# Side-chain swaps in a minibinder against an archaeal MmcQ/YjbR protein

The target is an MmcQ/YjbR family DNA-binding protein from Archaea.

Target sequence: MAPHQGSSQTPSDQLRELLLKLPGVMTGTRFGGEAFFFRKRFFCHFHPTRDHVFLETFVWNNVDAIVREVPGTIPHPEYGGYGWVRLPIDSEDAVSMGRQLIETTYRYLRTTKRISISREEFRAETLGLLSTKLPEIRVKVKESKKRKQIVVEALGVSDYEKADELLKKAIRILKGP

Starting binder sequence: MADLYEVRLEDKETGDSVTHYVPAEQLSNKSDLDGEEAEAYKEAQRNGGEKYRLRIRKRRARR

Nothing here has been measured in a laboratory: all structures and effects on binding are computed.

## The second strand and the start of the helix

The first candidate carries Ser17→Asp, in the binder's second strand, where the serine shares a backbone hydrogen bond with target Glu143. The swap is disfavored by the calculation, so the starting design remains the running best. The variant cannot be placed reliably on the target, which leaves the cause uncertain. Aspartate is a poor strand former, and Glu143 may also repel its charge.

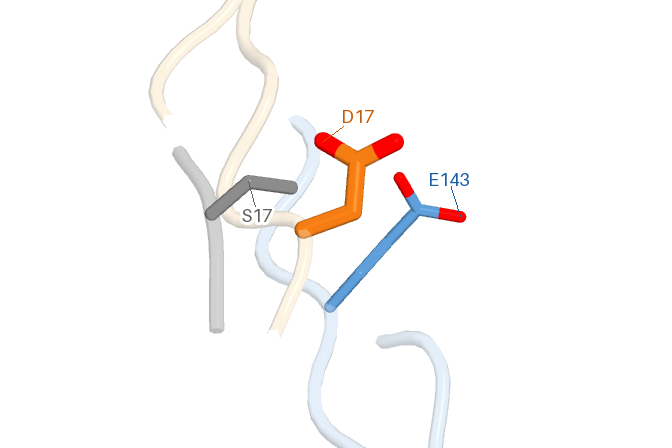
Ser17→Asp beside target Glu143, with the variant laid onto the earlier pose, the old side chain in gray, the new one in orange and the target in blue. The close-ups each come from a single predicted structure, whose polar contacts are dashed; the text follows the consensus of the predictions, so the two can differ.

Gly35→Pro alters the start of the binder's helix, where glycine hydrogen-bonds to the backbone of target Lys40. This candidate comes out ahead in the prediction and becomes the running best. Proline gives up that bond and rests against target Phe42, Phe58 and Trp84. Its ring probably supplies the nonpolar surface this aromatic patch needs, and its rigidity suits a helix's first turn.

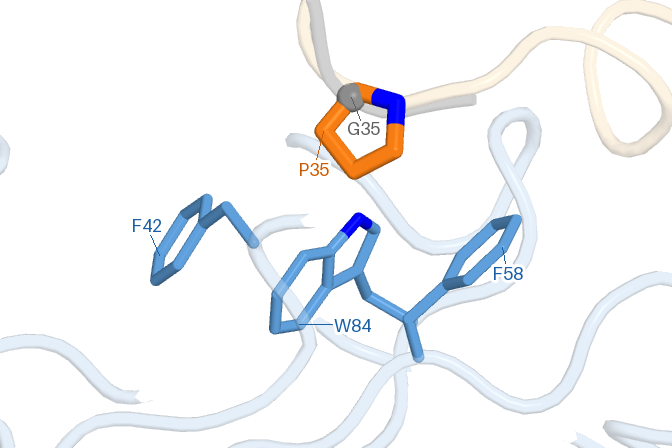
Gly35→Pro with target Phe42, Phe58 and Trp84, the old binder laid onto the new pose.

## The first strand and the face of the helix

In the binder's first strand, Leu4→Tyr replaces a side chain lying against target Leu127 and Gly128. The swap is predicted to boost binding and is kept. Tyrosine still covers Gly128 and adds a hydrogen bond to the backbone of target Ala124, while binder Ala2, Tyr21 and Pro23 gain contacts. Glycine leaves an open spot on a helix, which a flat ring may cover better than leucine does.

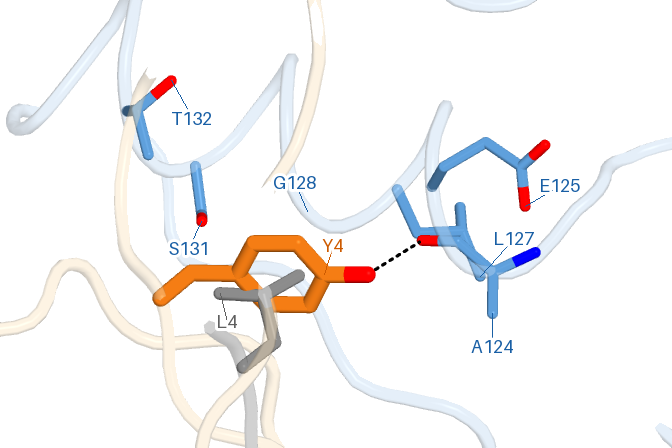
Leu4→Tyr with target Ala124, Leu127, Gly128 and Thr132.

Ala38→Gln lengthens a binder helix residue that touches target Tyr82. The calculation favors it, and it joins the running best. Glutamine keeps that contact and hydrogen-bonds to both the Tyr82 backbone and target Trp84. The likely lesson is that an aromatic patch also offers polar partners, which an amide on a long enough side chain can reach.

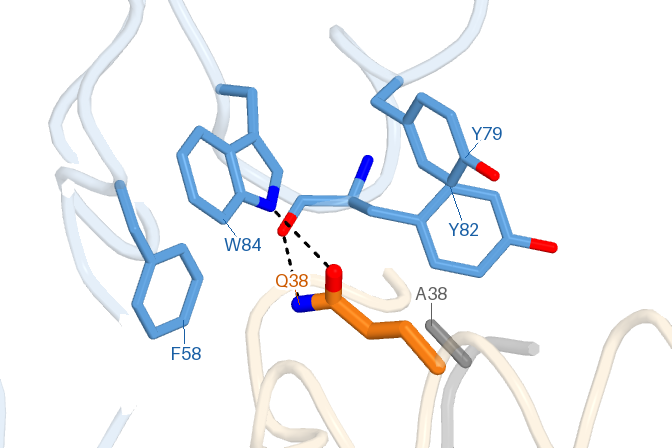
Ala38→Gln among target Phe58, Tyr79, Tyr82 and Trp84.

## The paired strands and the surface around target Tyr82

Val18→Glu puts a charge in the binder's second strand, where valine lies against target Lys140 and Lys142. The candidate comes out far behind in the prediction. Glutamate forms a salt bridge with Lys142 but leaves Lys140, and binder Gln38 loses its bond to target Trp84. An exposed salt bridge probably cannot replace valine's preference for strands and its fit against the lysines' hydrocarbon stems.

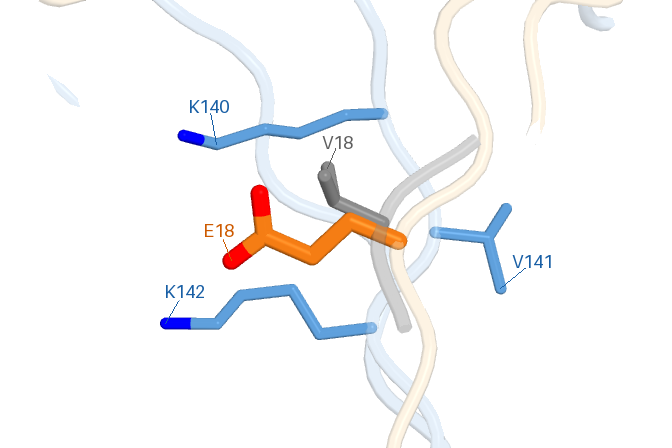
Val18→Glu opposite target Lys140, Val141 and Lys142.

Gln38→Phe exchanges the amide bonded to target Tyr82 and Trp84 for an aromatic ring. This is predicted to diminish binding, so glutamine stays. Phenylalanine meets target Tyr79 and Tyr82 but makes neither hydrogen bond, and binder Lys42 loses touch with Tyr82. The polar bonds appear to be worth more here than added aromatic contact.

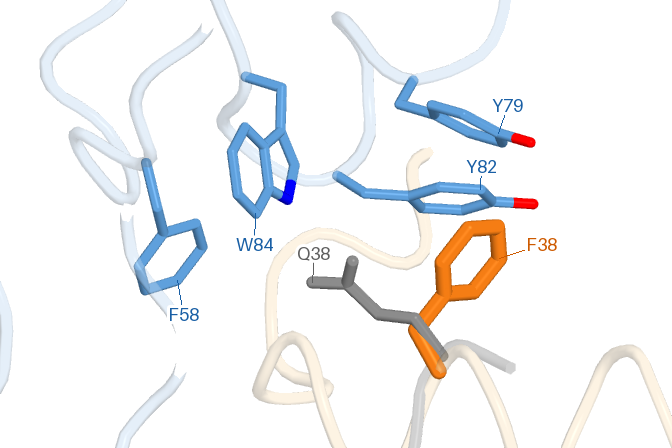
Gln38→Phe among target Phe58, Tyr79, Tyr82 and Trp84.

Asp16→Leu removes a charge from the binder's second strand, at a residue touching target Ser144. The prediction is essentially unchanged, and aspartate is retained. Leucine makes the same contact, suggesting that charge matters little at this spot.

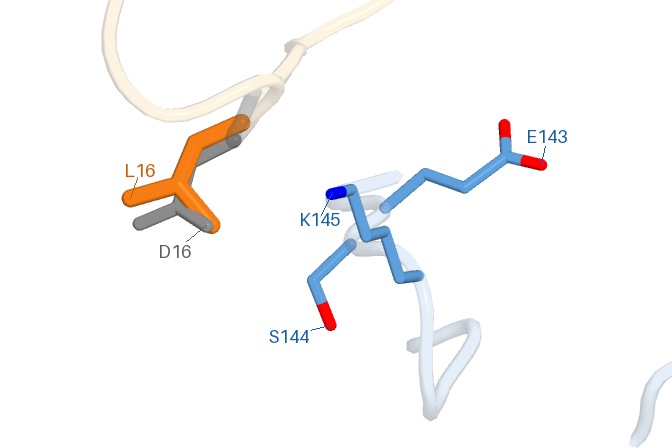
Asp16→Leu near target Glu143, Ser144 and Lys145.

## The loop and the adjoining helix

Lys30→Gly strips the side chain from a binder loop residue that leans on target Tyr82 and shares a backbone hydrogen bond with target Gly81. The calculation disfavors the swap, and it is dropped. Glycine only grazes those two residues. It could in principle make the same backbone bond, so lost side-chain support and a looser loop are the likely causes.

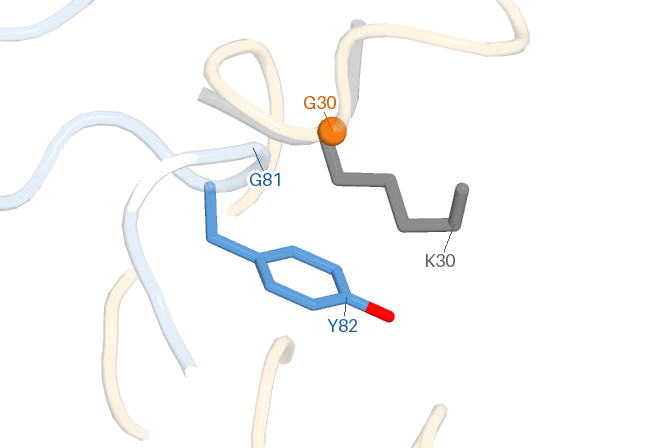
Lys30→Gly beside target Gly81 and Tyr82.

Further along the loop, Asp32→Phe replaces a residue that contacts target Arg138 and hydrogen-bonds to it through the binder's backbone. The candidate comes out ahead in the prediction and is the new running best. Phenylalanine hardly reaches Arg138, while target Thr132 trades its contact with binder Pro23 for one with binder Tyr4. These contacts do not explain the gain.

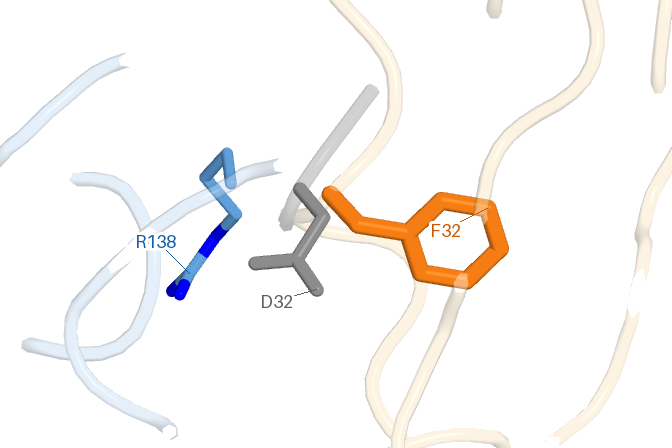
Asp32→Phe near target Arg138.

Glu39→Lys reverses the charge of a binder helix residue resting on target Phe31. It finishes level with the running best in the calculation and is not adopted. Lysine merely brushes target Tyr79, and binder Glu37 loses its salt bridge to target Lys140. Neither that bridge nor the Phe31 contact seems essential.

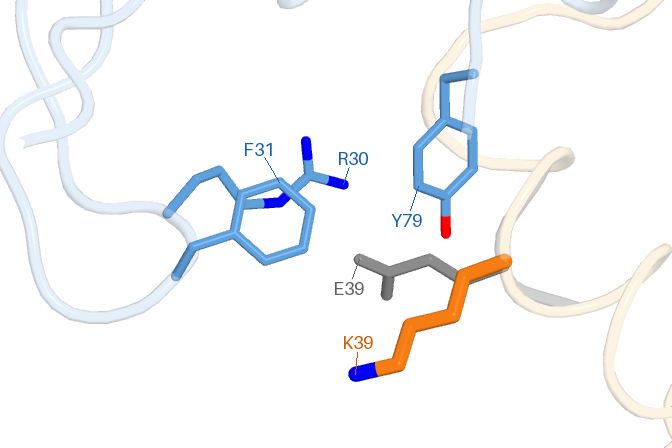
Glu39→Lys with target Arg30, Phe31 and Tyr79.

Asp34→Glu extends a binder loop acid that forms salt bridges with target Arg41 and Lys140, close to the like charge of target Glu153. Predicted binding holds steady, and aspartate stays. Glutamate keeps both bridges and the same acidic neighbor, so the balance of charges is probably similar.

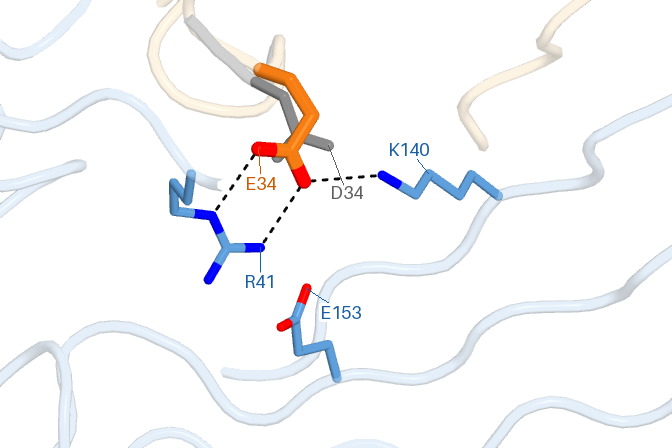
Asp34→Glu with target Arg41, Lys140 and Glu153.

Gln26→Met changes a binder loop residue that hydrogen-bonds to the backbone of target Pro135. The calculation has no clear preference, so the running best stands. Methionine lies against the proline instead, perhaps trading one modest interaction for another.

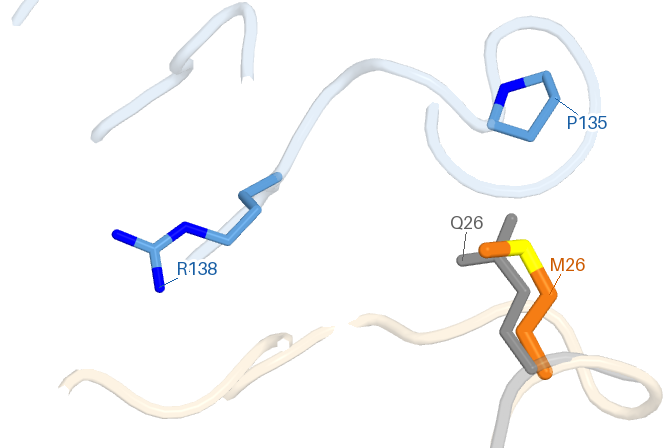
Gln26→Met near target Pro135 and Arg138.

Leu33→Phe enlarges a binder loop side chain that touches target Tyr82. The two designs come out about even in the prediction, and leucine remains. The ring loses the Tyr82 contact and only skims target Phe58, so the extra bulk apparently finds no pocket to fill.

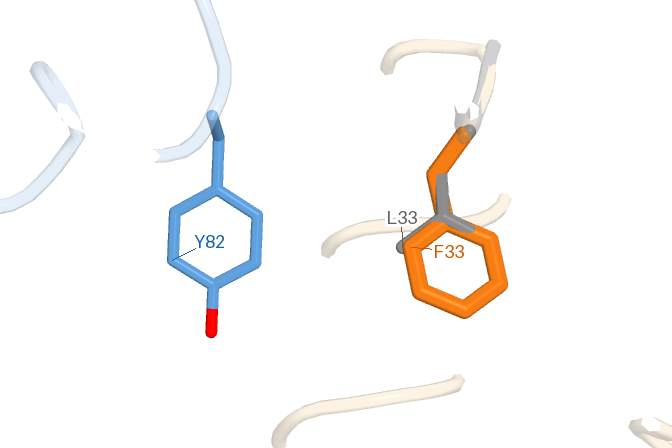
Leu33→Phe beside target Tyr82.

## Across the strands, helix and loop

Glu6→Met falls in the binder's first strand, where glutamate scarcely touches target Ala124. The swap is neutral in the calculation and is set aside. Methionine makes equally little contact, suggesting that this position lies at the fringe of the interface.

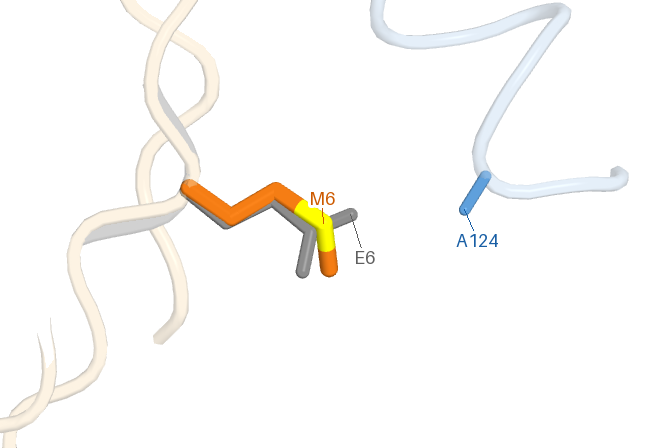
Glu6→Met near target Ala124.

Ser17→Ile places a branched, nonpolar side chain on the binder residue whose backbone pairs with target Glu143. Predicted binding is about the same, and serine is kept. Isoleucine preserves the backbone bond. The position therefore seems to accept quite different uncharged side chains as long as the strands stay paired.

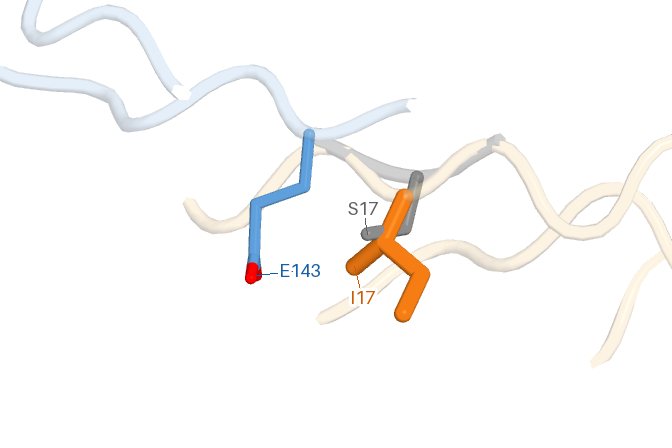
Ser17→Ile beside target Glu143.

Glu39→Met takes the charge off the binder helix residue next to target Phe31. The candidate is neither favored nor disfavored by the calculation and is not carried forward. Methionine touches both Phe31 and target Tyr79. With acidic, basic and nonpolar residues faring alike, this side chain probably contributes little.

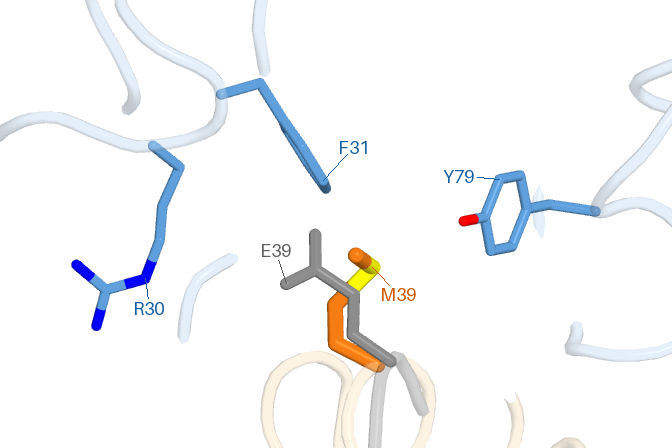
Glu39→Met with target Arg30, Phe31 and Tyr79.

Gln26→Ser shortens the loop side chain that reaches the backbone of target Pro135. The prediction hardly moves, leaving the running best in place. Serine has no lasting contact with the target, which suggests that glutamine's hydrogen bond is dispensable.

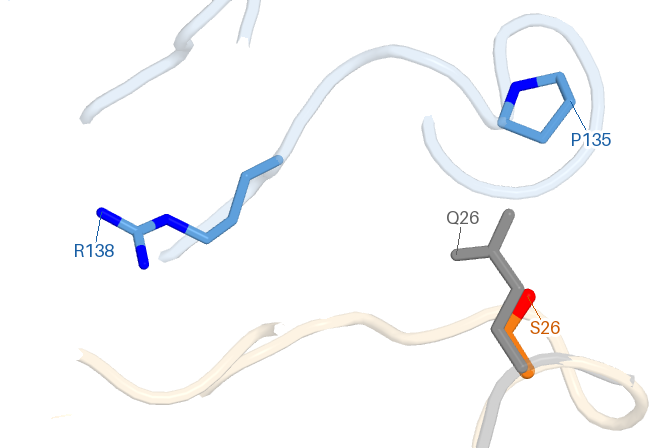
Gln26→Ser near target Pro135 and Arg138.

Tyr4→Leu restores the starting residue in the first strand, where tyrosine now lies against target Gly128 and Thr132. The reversal is predicted to diminish binding, so tyrosine stays. Leucine holds only Gly128, binder Ala2 leaves Thr132, and binder Tyr21 loses its contact and backbone bond with target Val139. Tyrosine no longer shows its bond to target Ala124 in the running best, so its advantage more likely comes from the ring helping to seat both strands.

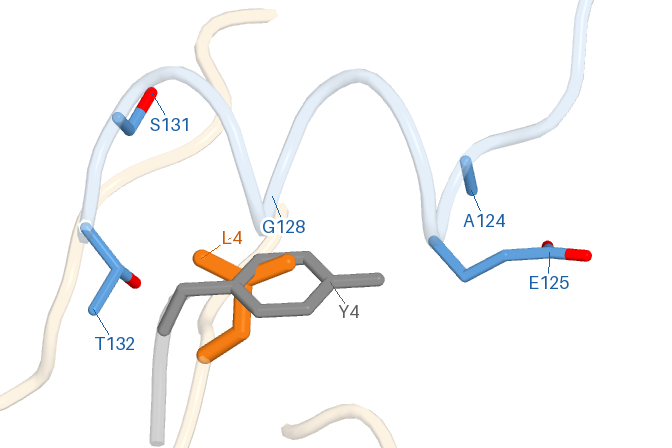
Tyr4→Leu with target Ala124, Gly128, Ser131 and Thr132.

Gln26→Leu replaces the loop amide bonded to target Pro135 with a hydrocarbon. It comes out level in the prediction, and glutamine remains. Leucine rests on the proline much as methionine does, consistent with a tolerant position.

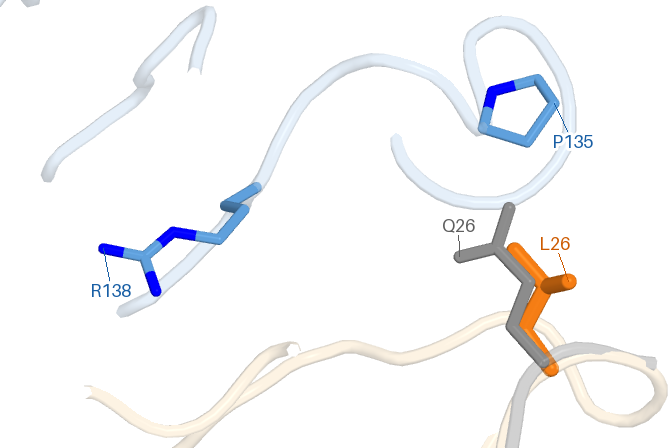
Gln26→Leu near target Pro135 and Arg138.

## The whole interface

The best design overall carries Leu4→Tyr/Asp32→Phe/Gly35→Pro/Ala38→Gln. It comes out far ahead of the start in the prediction, and its interface is modelled with confidence.

Final binder sequence: MADYYEVRLEDKETGDSVTHYVPAEQLSNKSFLDPEEQEAYKEAQRNGGEKYRLRIRKRRARR

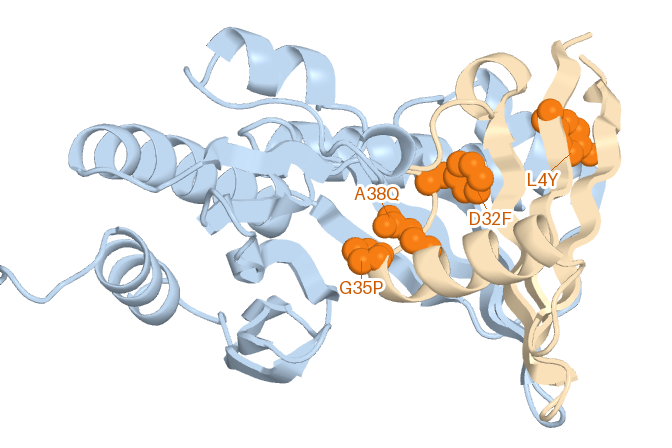
The final complex, with the target in pale blue, the binder in pale orange and the side chains that differ from the start as orange spheres.

The predictions favor a binder that engages three parts of this target. At the aromatic patch, they prefer a compact, rigid proline at binder position 35 and a hydrogen-bonding glutamine at 38, with binder Lys30 leaning on target Tyr82. Over target Gly128, they prefer tyrosine's broad ring at binder position 4. Along the target strand from Val139 to Glu143, they favor backbone pairing with binder residues 17, 19 and 21, and a nonpolar, strand-forming valine at 18. Phenylalanine is also favored at binder position 32, though no direct contact accounts for it.

The calculation argues against acids at binder positions 17 and especially 18, glycine at 30, leucine at 4 and phenylalanine in place of Gln38. Binder positions 6, 16, 26, 33 and 39 accept the swaps tried without a predicted gain, as does 34, where only another acid is tested.